Variants of a nanobody against a RelE/ParE family toxin

Our target was a type II toxin-antitoxin system RelE/ParE family toxin from Weeksellaceae: MRVVFTKIAEISYGEILQFLSEVWTQREMNVFIDDVESIVTQLMEGKYRMFQKSQAGTRSALIGKKHVRMFFRKENENQINVILFFDMRQNPEKIIDLL

Our starting binder was a nanobody of 118 residues: EVQLVESGGGVVQPGGSLRLSCAASGFTLQYYKMAWYRQAAGIERELIASISATGATNYVDSVKGRFTISRDNSENTMYLQMNSLRAEDTGLYYCARLDPGSSGNNYWGQGTLVTVSS

A model of the two together, with the target as the first chain:
Amino acid sequence: MRVVFTKIAEISYGEILQFLSEVWTQREMNVFIDDVESIVTQLMEGKYRMFQKSQAGTRSALIGKKHVRMFFRKENENQINVILFFDMRQNPEKIIDLL
Amino acid sequence: EVQLVESGGGVVQPGGSLRLSCAASGFTLQYYKMAWYRQAAGIERELIASISATGATNYVDSVKGRFTISRDNSENTMYLQMNSLRAEDTGLYYCARLDPGSSGNNYWGQGTLVTVSS
């Protein structure tokens, strides 16, 4: 299974890394990054349907300690797109506009 | 915009040393897995060294003990220190940012040429 980051996913991931680095320790940042890579690995293994259903035909997972949600969608039988990383402490109505 | 610029290549004698630099812009290098690749004439590009976001390093056997990957997070720059250079180390050296995805969504620099000759 191919796992591809969209442009929005790349930008939102980078923005969240920058923001969290201002309030988290390096150890907390490392755990966060490792958790993202773990979810991507599971998606590459085809482990898609166990993740929570979410808006706009996506599925999602909480990363680490519950503040950031990763959104992804199966585009065809061989590809999953990572669509967005979103800090759930923000207004959740923004999520649909970004999906 | 994500950009990677390699520098520091040149011509050296066998046994010599070079230090390559990879200046990154458009992202914080510290939070991504970064790598050095090299390409010799007639051979496909090969991974030779990597550094994870957590700072863990990995090397192919042919460069272990001779090459050291490092980074300076304050300068947003990655380095490759190459010691005890050999003729087979001749090639074009690329730095790369490796995204977590499987598609090879890798960002590459233009490369810097290293020539080891007597």

The site combined a helical face of the toxin, including E10, Y13, L17 and I33, with a strand running from R2 to F5. The nanobody's CDR1 and CDR2 loops met the helices, while CDR3 reached the strand and E10. I number each chain sequentially, without an antibody scheme. Every structure and binding outcome here was computed, and none was measured. Each mutant was built on the best design so far, which I call the reference.

We began with Y to T at position 32, in CDR1, where the tyrosine lay against the target's Y13 and L17. Versus the reference, this mutant was predicted to be a far weaker binder. No reliable pose emerged. A small threonine probably could not cover the hydrophobic patch that the ring had reached.

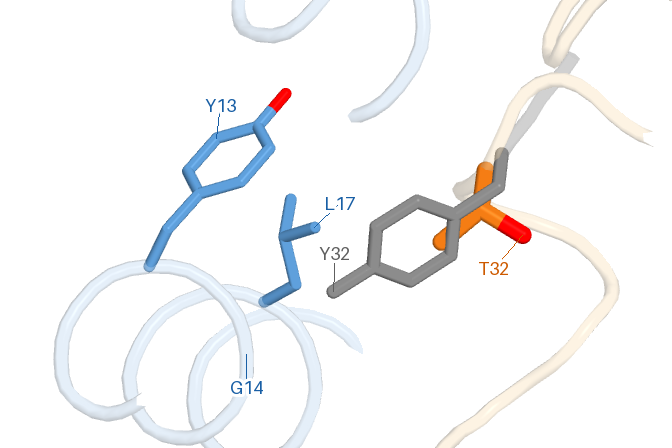
Y to T at position 32, with the old side chain in gray, the new one in orange, and target residues Y13, G14 and L17 in blue. Throughout, dashed lines are the polar contacts of just the one model drawn; the discussion ignores those that don't recur across predictions.

Next came P to L at position 100, in CDR3, where proline touched the target's F5. The prediction was that this greatly strengthened binding. Leucine met both F5 and Y13, although the binder's N105 lost its hydrogen bond to the target's E10. A flexible hydrophobic side chain may have fitted these aromatic rings better. This mutant became the reference.

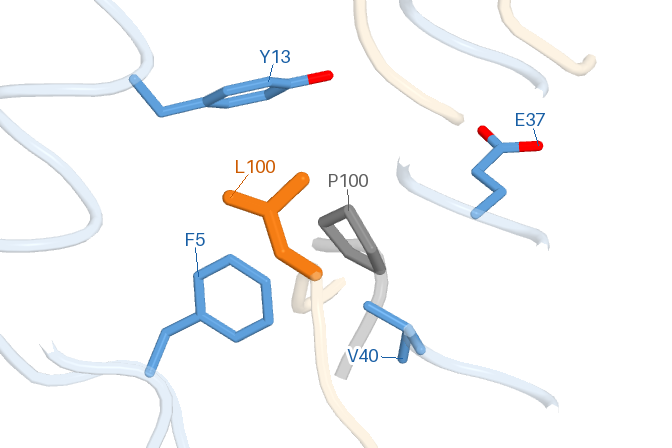
P to L at position 100, beside target residues F5, Y13, E37 and V40.

We then paired Y to N at position 31 with S to G at position 102. The tyrosine had rested on the target's L17, S21, M29 and I33, while the serine hydrogen-bonded to the backbone of V3 and contacted M44. In the model, this pair fell far short of the reference. N31 kept only I33, and G102 merely grazed M44. Either the lost packing or the lost hydrogen bonds could have been responsible.

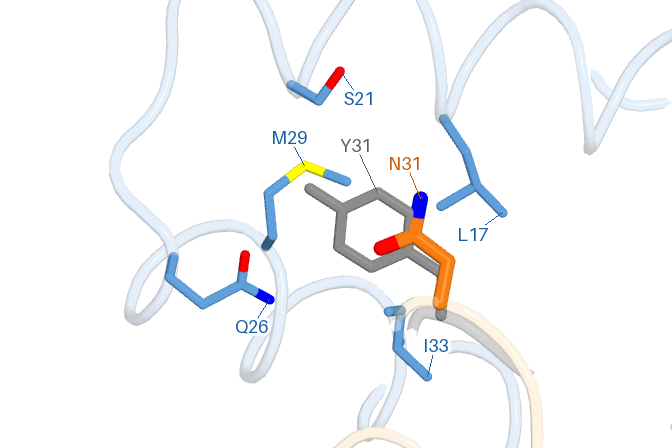
Y to N at position 31, among target residues L17, S21, M29 and I33.

Y to N at position 31 was also combined with S to L at position 102, altering the same helix and strand contacts. The model suggested much lower affinity. It could not place the binder with confidence, so I had no new contacts to help separate the two mutations.

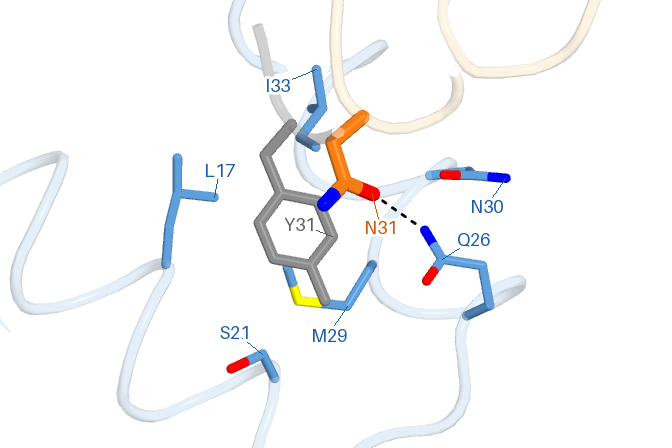
Y to N at position 31, with target residues L17, S21, M29, N30 and I33.

Another mutant carried S to R at position 102 and S to K at position 103. The first serine held the target's V3 backbone, and the second brushed R2, V3 and V4. This was predicted to be a much weaker binder than the reference, and its pose was uncertain. Repulsion between the new positive charges and the target's R2 was one plausible reason.

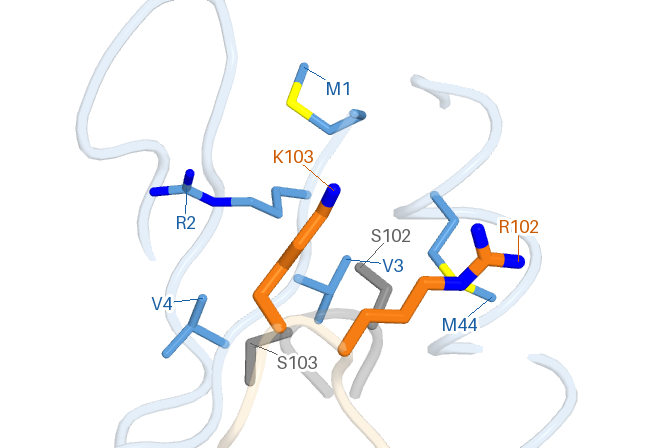
S to R at position 102 and S to K at position 103, near target residues M1 to V4 and M44.

Back in CDR1, we had T to I at position 28. This threonine had hydrogen-bonded to the target's Q18 in the starting design, but had no consistent partner in the reference. The mutation was predicted to strengthen binding. Isoleucine settled against Q18, presumably using the nonpolar stretch of the glutamine side chain. It joined L100 in the reference.

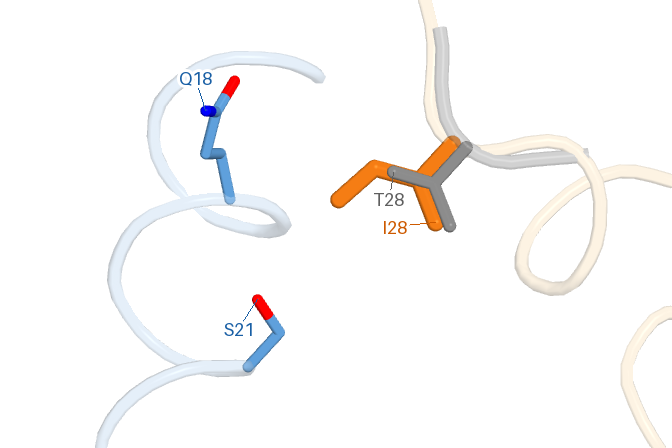
T to I at position 28, beside target residues Q18 and S21.

Then came S to N at both positions 102 and 103, replacing the serine bonded to the target's V3 and its loosely engaged neighbor. This mutant outperformed the reference in modelled binding. N102 kept the backbone pairing with V3, hydrogen-bonded to the backbones of M1 and V3, and lay against R2 and M44. N103 hydrogen-bonded to R2 and contacted R2 and V4, while the binder's Y107 gained packing against the target's E10. The amides probably suited the strand's exposed polar groups, though I could credit neither alone. Both were carried forward.

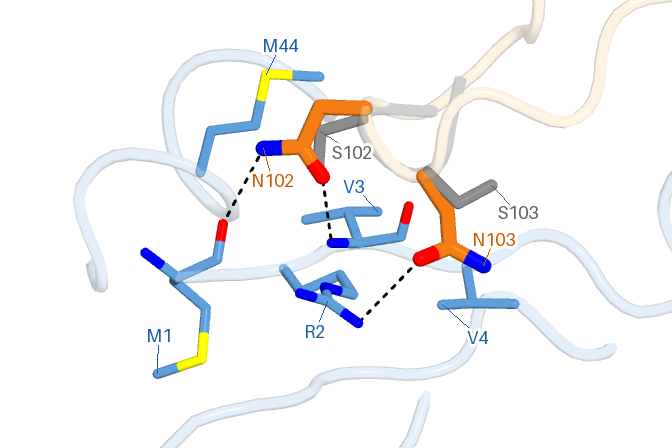
S to N at positions 102 and 103, alongside target residues M1 to V4 and M44.

In CDR2, T to K at position 54 replaced a residue that only skimmed the target's D34. The model left affinity about where it was. Lysine leaned on D34 and formed a salt bridge with it, but the cost of shedding water may have offset the attraction. The reference kept threonine.

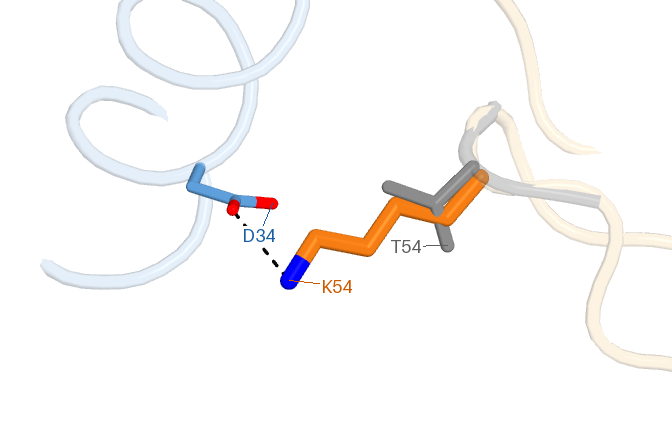
T to K at position 54, beside target residue D34.

We next combined Y to V at position 31 with N to L at position 103. The tyrosine had covered the target's patch around L17 and M29, and the asparagine had engaged R2 and V4. Versus the reference, this was computed to be a far weaker binder. The pose changed, putting V31 against the target's E10 and Y13, and L103 against M44. Apparently the new pair could not support the earlier arrangement.

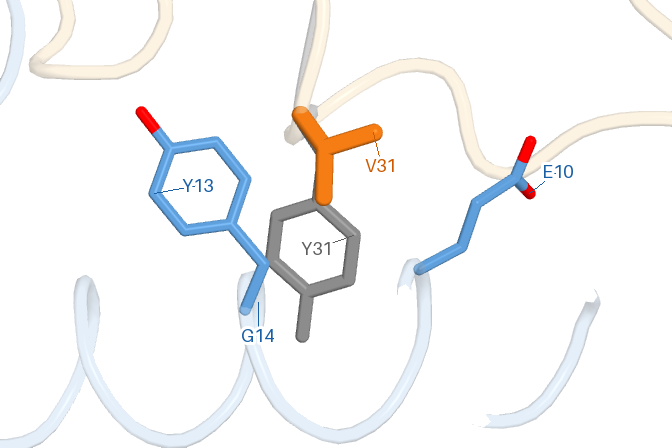
Y to V at position 31, with the old binder overlaid on the new pose near target residues E10, Y13 and G14.

Y to F at position 31 removed the hydroxyl from the ring lying on the target's L17, S21, M29 and I33. The prediction was that binding stayed essentially unchanged. Phenylalanine kept the same partners, suggesting that the ring did the work. The reference retained tyrosine.

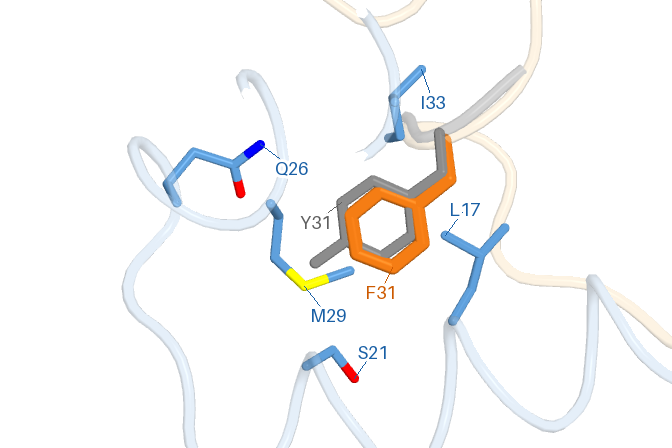
Y to F at position 31, among target residues L17, S21, M29 and I33.

Y to M at position 31 offered that same patch a flexible hydrophobic chain. This mutant greatly underperformed the reference in predicted binding. Methionine kept the target's L17 but exchanged the other partners for E10 and Y13. I inferred that hydrophobicity alone was insufficient, and that the patch preferred a broad, flat ring.

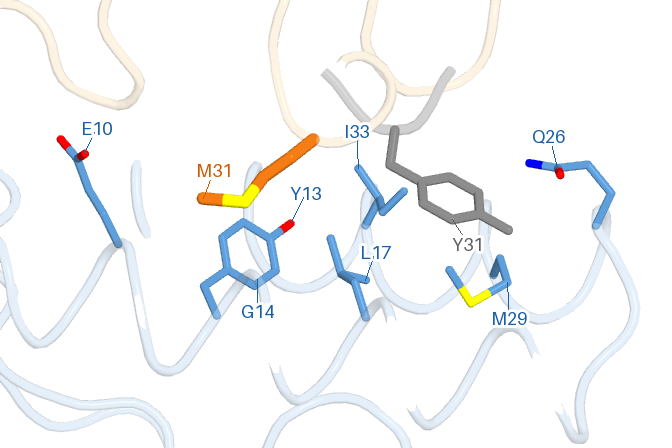
Y to M at position 31, with target residues including E10, Y13, L17, M29 and I33.

Y to L at position 31 came with N to M at position 105, changing that ring and an asparagine in slight contact with the target's V4. Modelled affinity was much lower than before. In a different pose, L31 met the target's F5, Y13, V36 and E37, with its backbone hydrogen-bonded to Y13, while M105 found no lasting partner. This fitted a need for the ring, although the second mutation may have contributed.

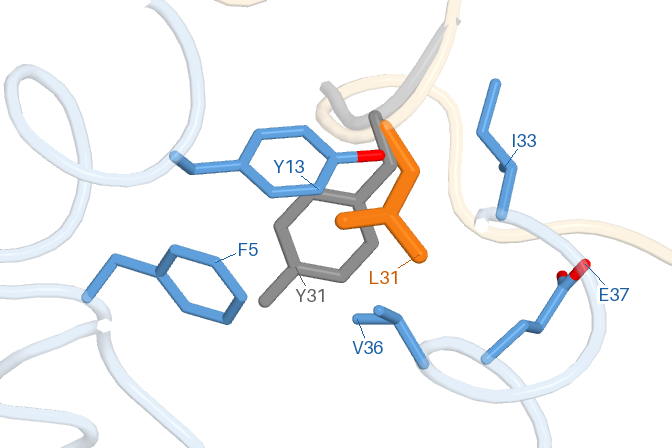
Y to L at position 31, with the old binder overlaid on the new pose near target residues F5, Y13, V36 and E37.

In CDR3, we tried L to W at position 100 with N to W at position 103. Leucine had contacted the target's F5 and Y13, and asparagine its R2 and V4. The expected result was a far weaker binder than the reference. There was no dependable pose, perhaps because one or both tryptophans crowded the loop away from the strand.

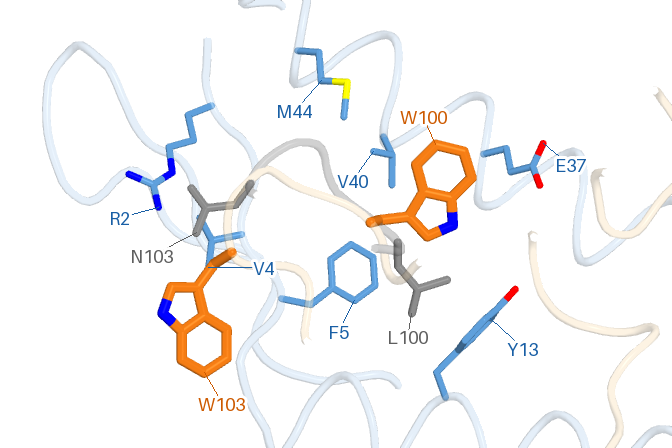
L to W at position 100 and N to W at position 103, near target residues R2, V4, F5 and Y13.

G to I at position 101 was paired with Y to K at position 107. Glycine had lightly touched the target's V3, F5, V40 and M44, while tyrosine lay against E10 and hydrogen-bonded to it. These mutations were predicted to weaken binding sharply, and the pose was unresolved. Glycine may have allowed a close approach or a backbone turn that isoleucine could not, but its effect was not isolated.

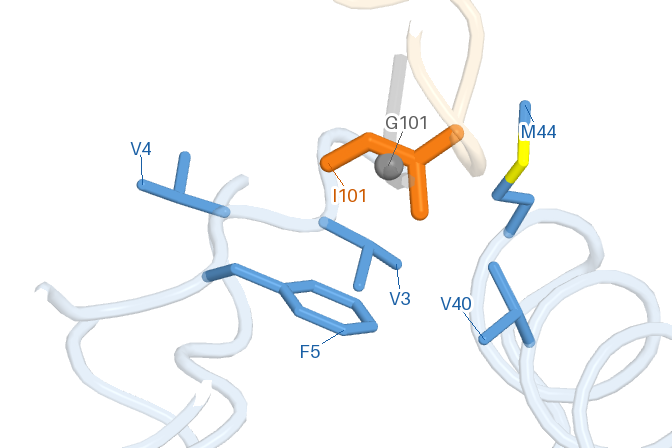
G to I at position 101, among target residues V3, V4, F5, V40 and M44.

We then took Y to I at position 32 with G to S at position 101, replacing the ring on the target's Y13 and L17 and the glycine beside its strand. This mutant fell far below the reference in computed binding, with no convincing placement. Loss of the ring could have sufficed, given the earlier threonine result, so the role of glycine remained uncertain.

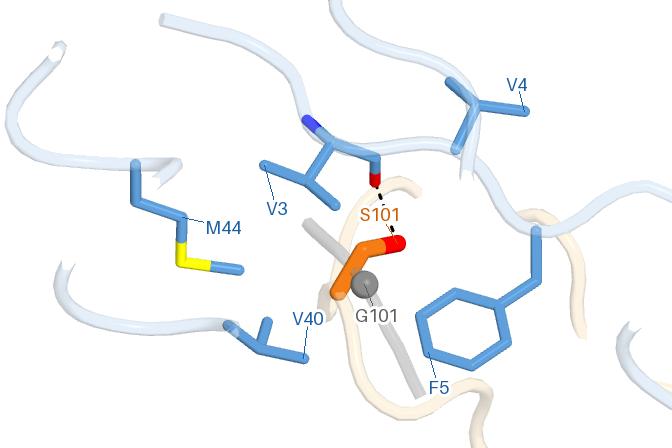
G to S at position 101, among target residues V3, V4, F5, V40 and M44.

A to Y at position 53 came with Y to S at position 107. Alanine had touched the target's I33, and tyrosine its E10. The model suggested about the same affinity as before. Y53 spread over I33, D34 and E37 and hydrogen-bonded to D34, and the binder's K33 gained a salt bridge to the target's E37. S107, however, let go of E10. Gains and losses may have cancelled, and neither mutation was kept.

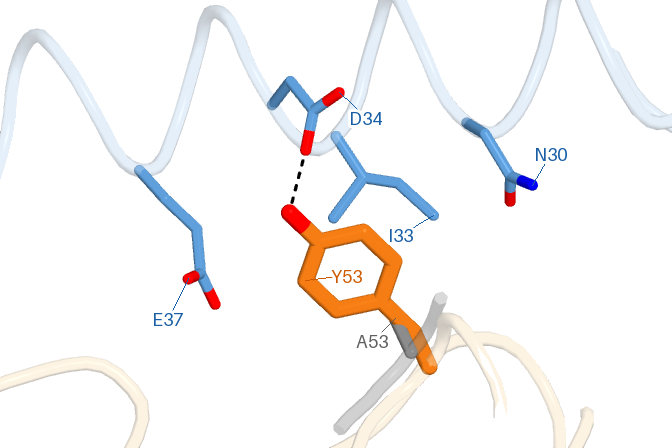
A to Y at position 53, beside target residues N30, I33, D34 and E37.

T to N at position 54 revisited the glancing contact with the target's D34. Versus the reference, this was predicted to be an about equally good binder. Asparagine made no persistent contact and was not kept. Together with the lysine result, this suggested a tolerant position at the rim of the site.

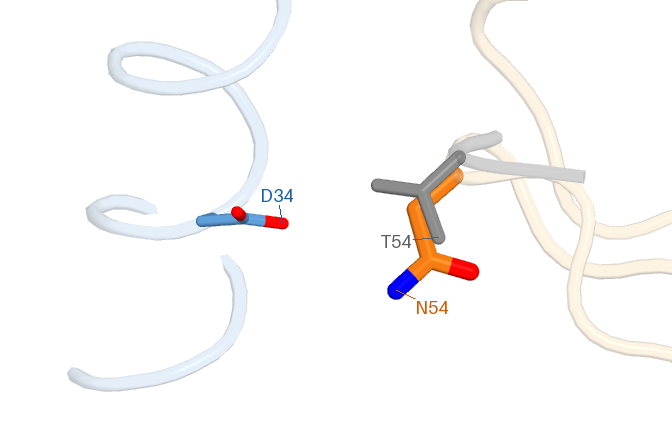
T to N at position 54, beside target residue D34.

Y to F at position 31 was combined with L to P at position 100, changing the ring on the helical patch and the leucine on the target's F5 and Y13. The prediction was much weaker binding. Both new residues kept those partners. The binder's N103 lost its packing against the target's R2, and its N105 gained a hydrogen bond to the F5 backbone, so the contacts offered little explanation. Since phenylalanine alone had been neutral, proline was the likely cause, perhaps through its constraint on the loop's shape.

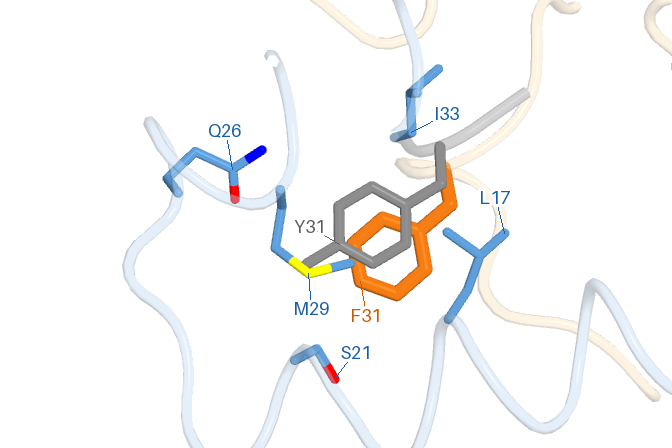
Y to F at position 31, with target residues L17, S21, Q26, M29 and I33.

The best design overall carried T to I at position 28, P to L at position 100, and S to N at positions 102 and 103. It was predicted to bind far better than the start, with a confidently modelled interface.

Its sequence was: EVQLVESGGGVVQPGGSLRLSCAASGFILQYYKMAWYRQAAGIERELIASISATGATNYVDSVKGRFTISRDNSENTMYLQMNSLRAEDTGLYYCARLDLGNNGNNYWGQGTLVTVSS

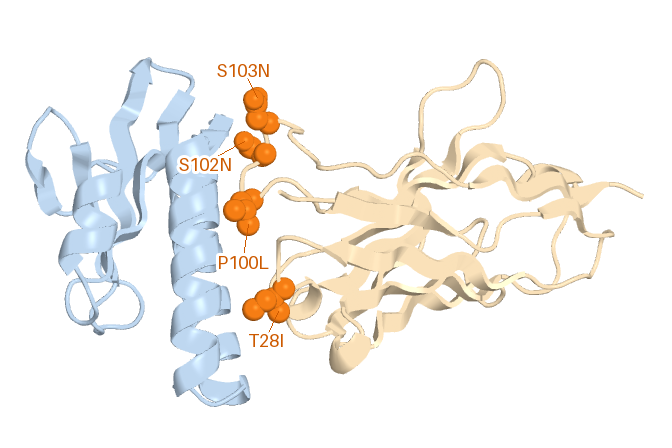
The whole final complex, with the target in pale blue, the binder in pale orange, and side chains that differ from the start as orange spheres.

So what did this target want from a binder? On the helical face, the predictions favored an aromatic ring at binder position 31, either tyrosine or phenylalanine, with tyrosine at 32 and isoleucine at 28. In CDR3, they favored leucine at 100 against the target's F5 and Y13, and asparagines together at 102 and 103 to hydrogen-bond along the start of the target chain. Extra contacts from CDR2 brought no net gain in the mutants tried.

The predictions argued against removing the rings at 31 and 32, and against proline at 100. With less certainty, because those mutations came in pairs, they also argued against replacing the binder's G101, putting positive charges beside the target's R2, or loading CDR3 with tryptophans.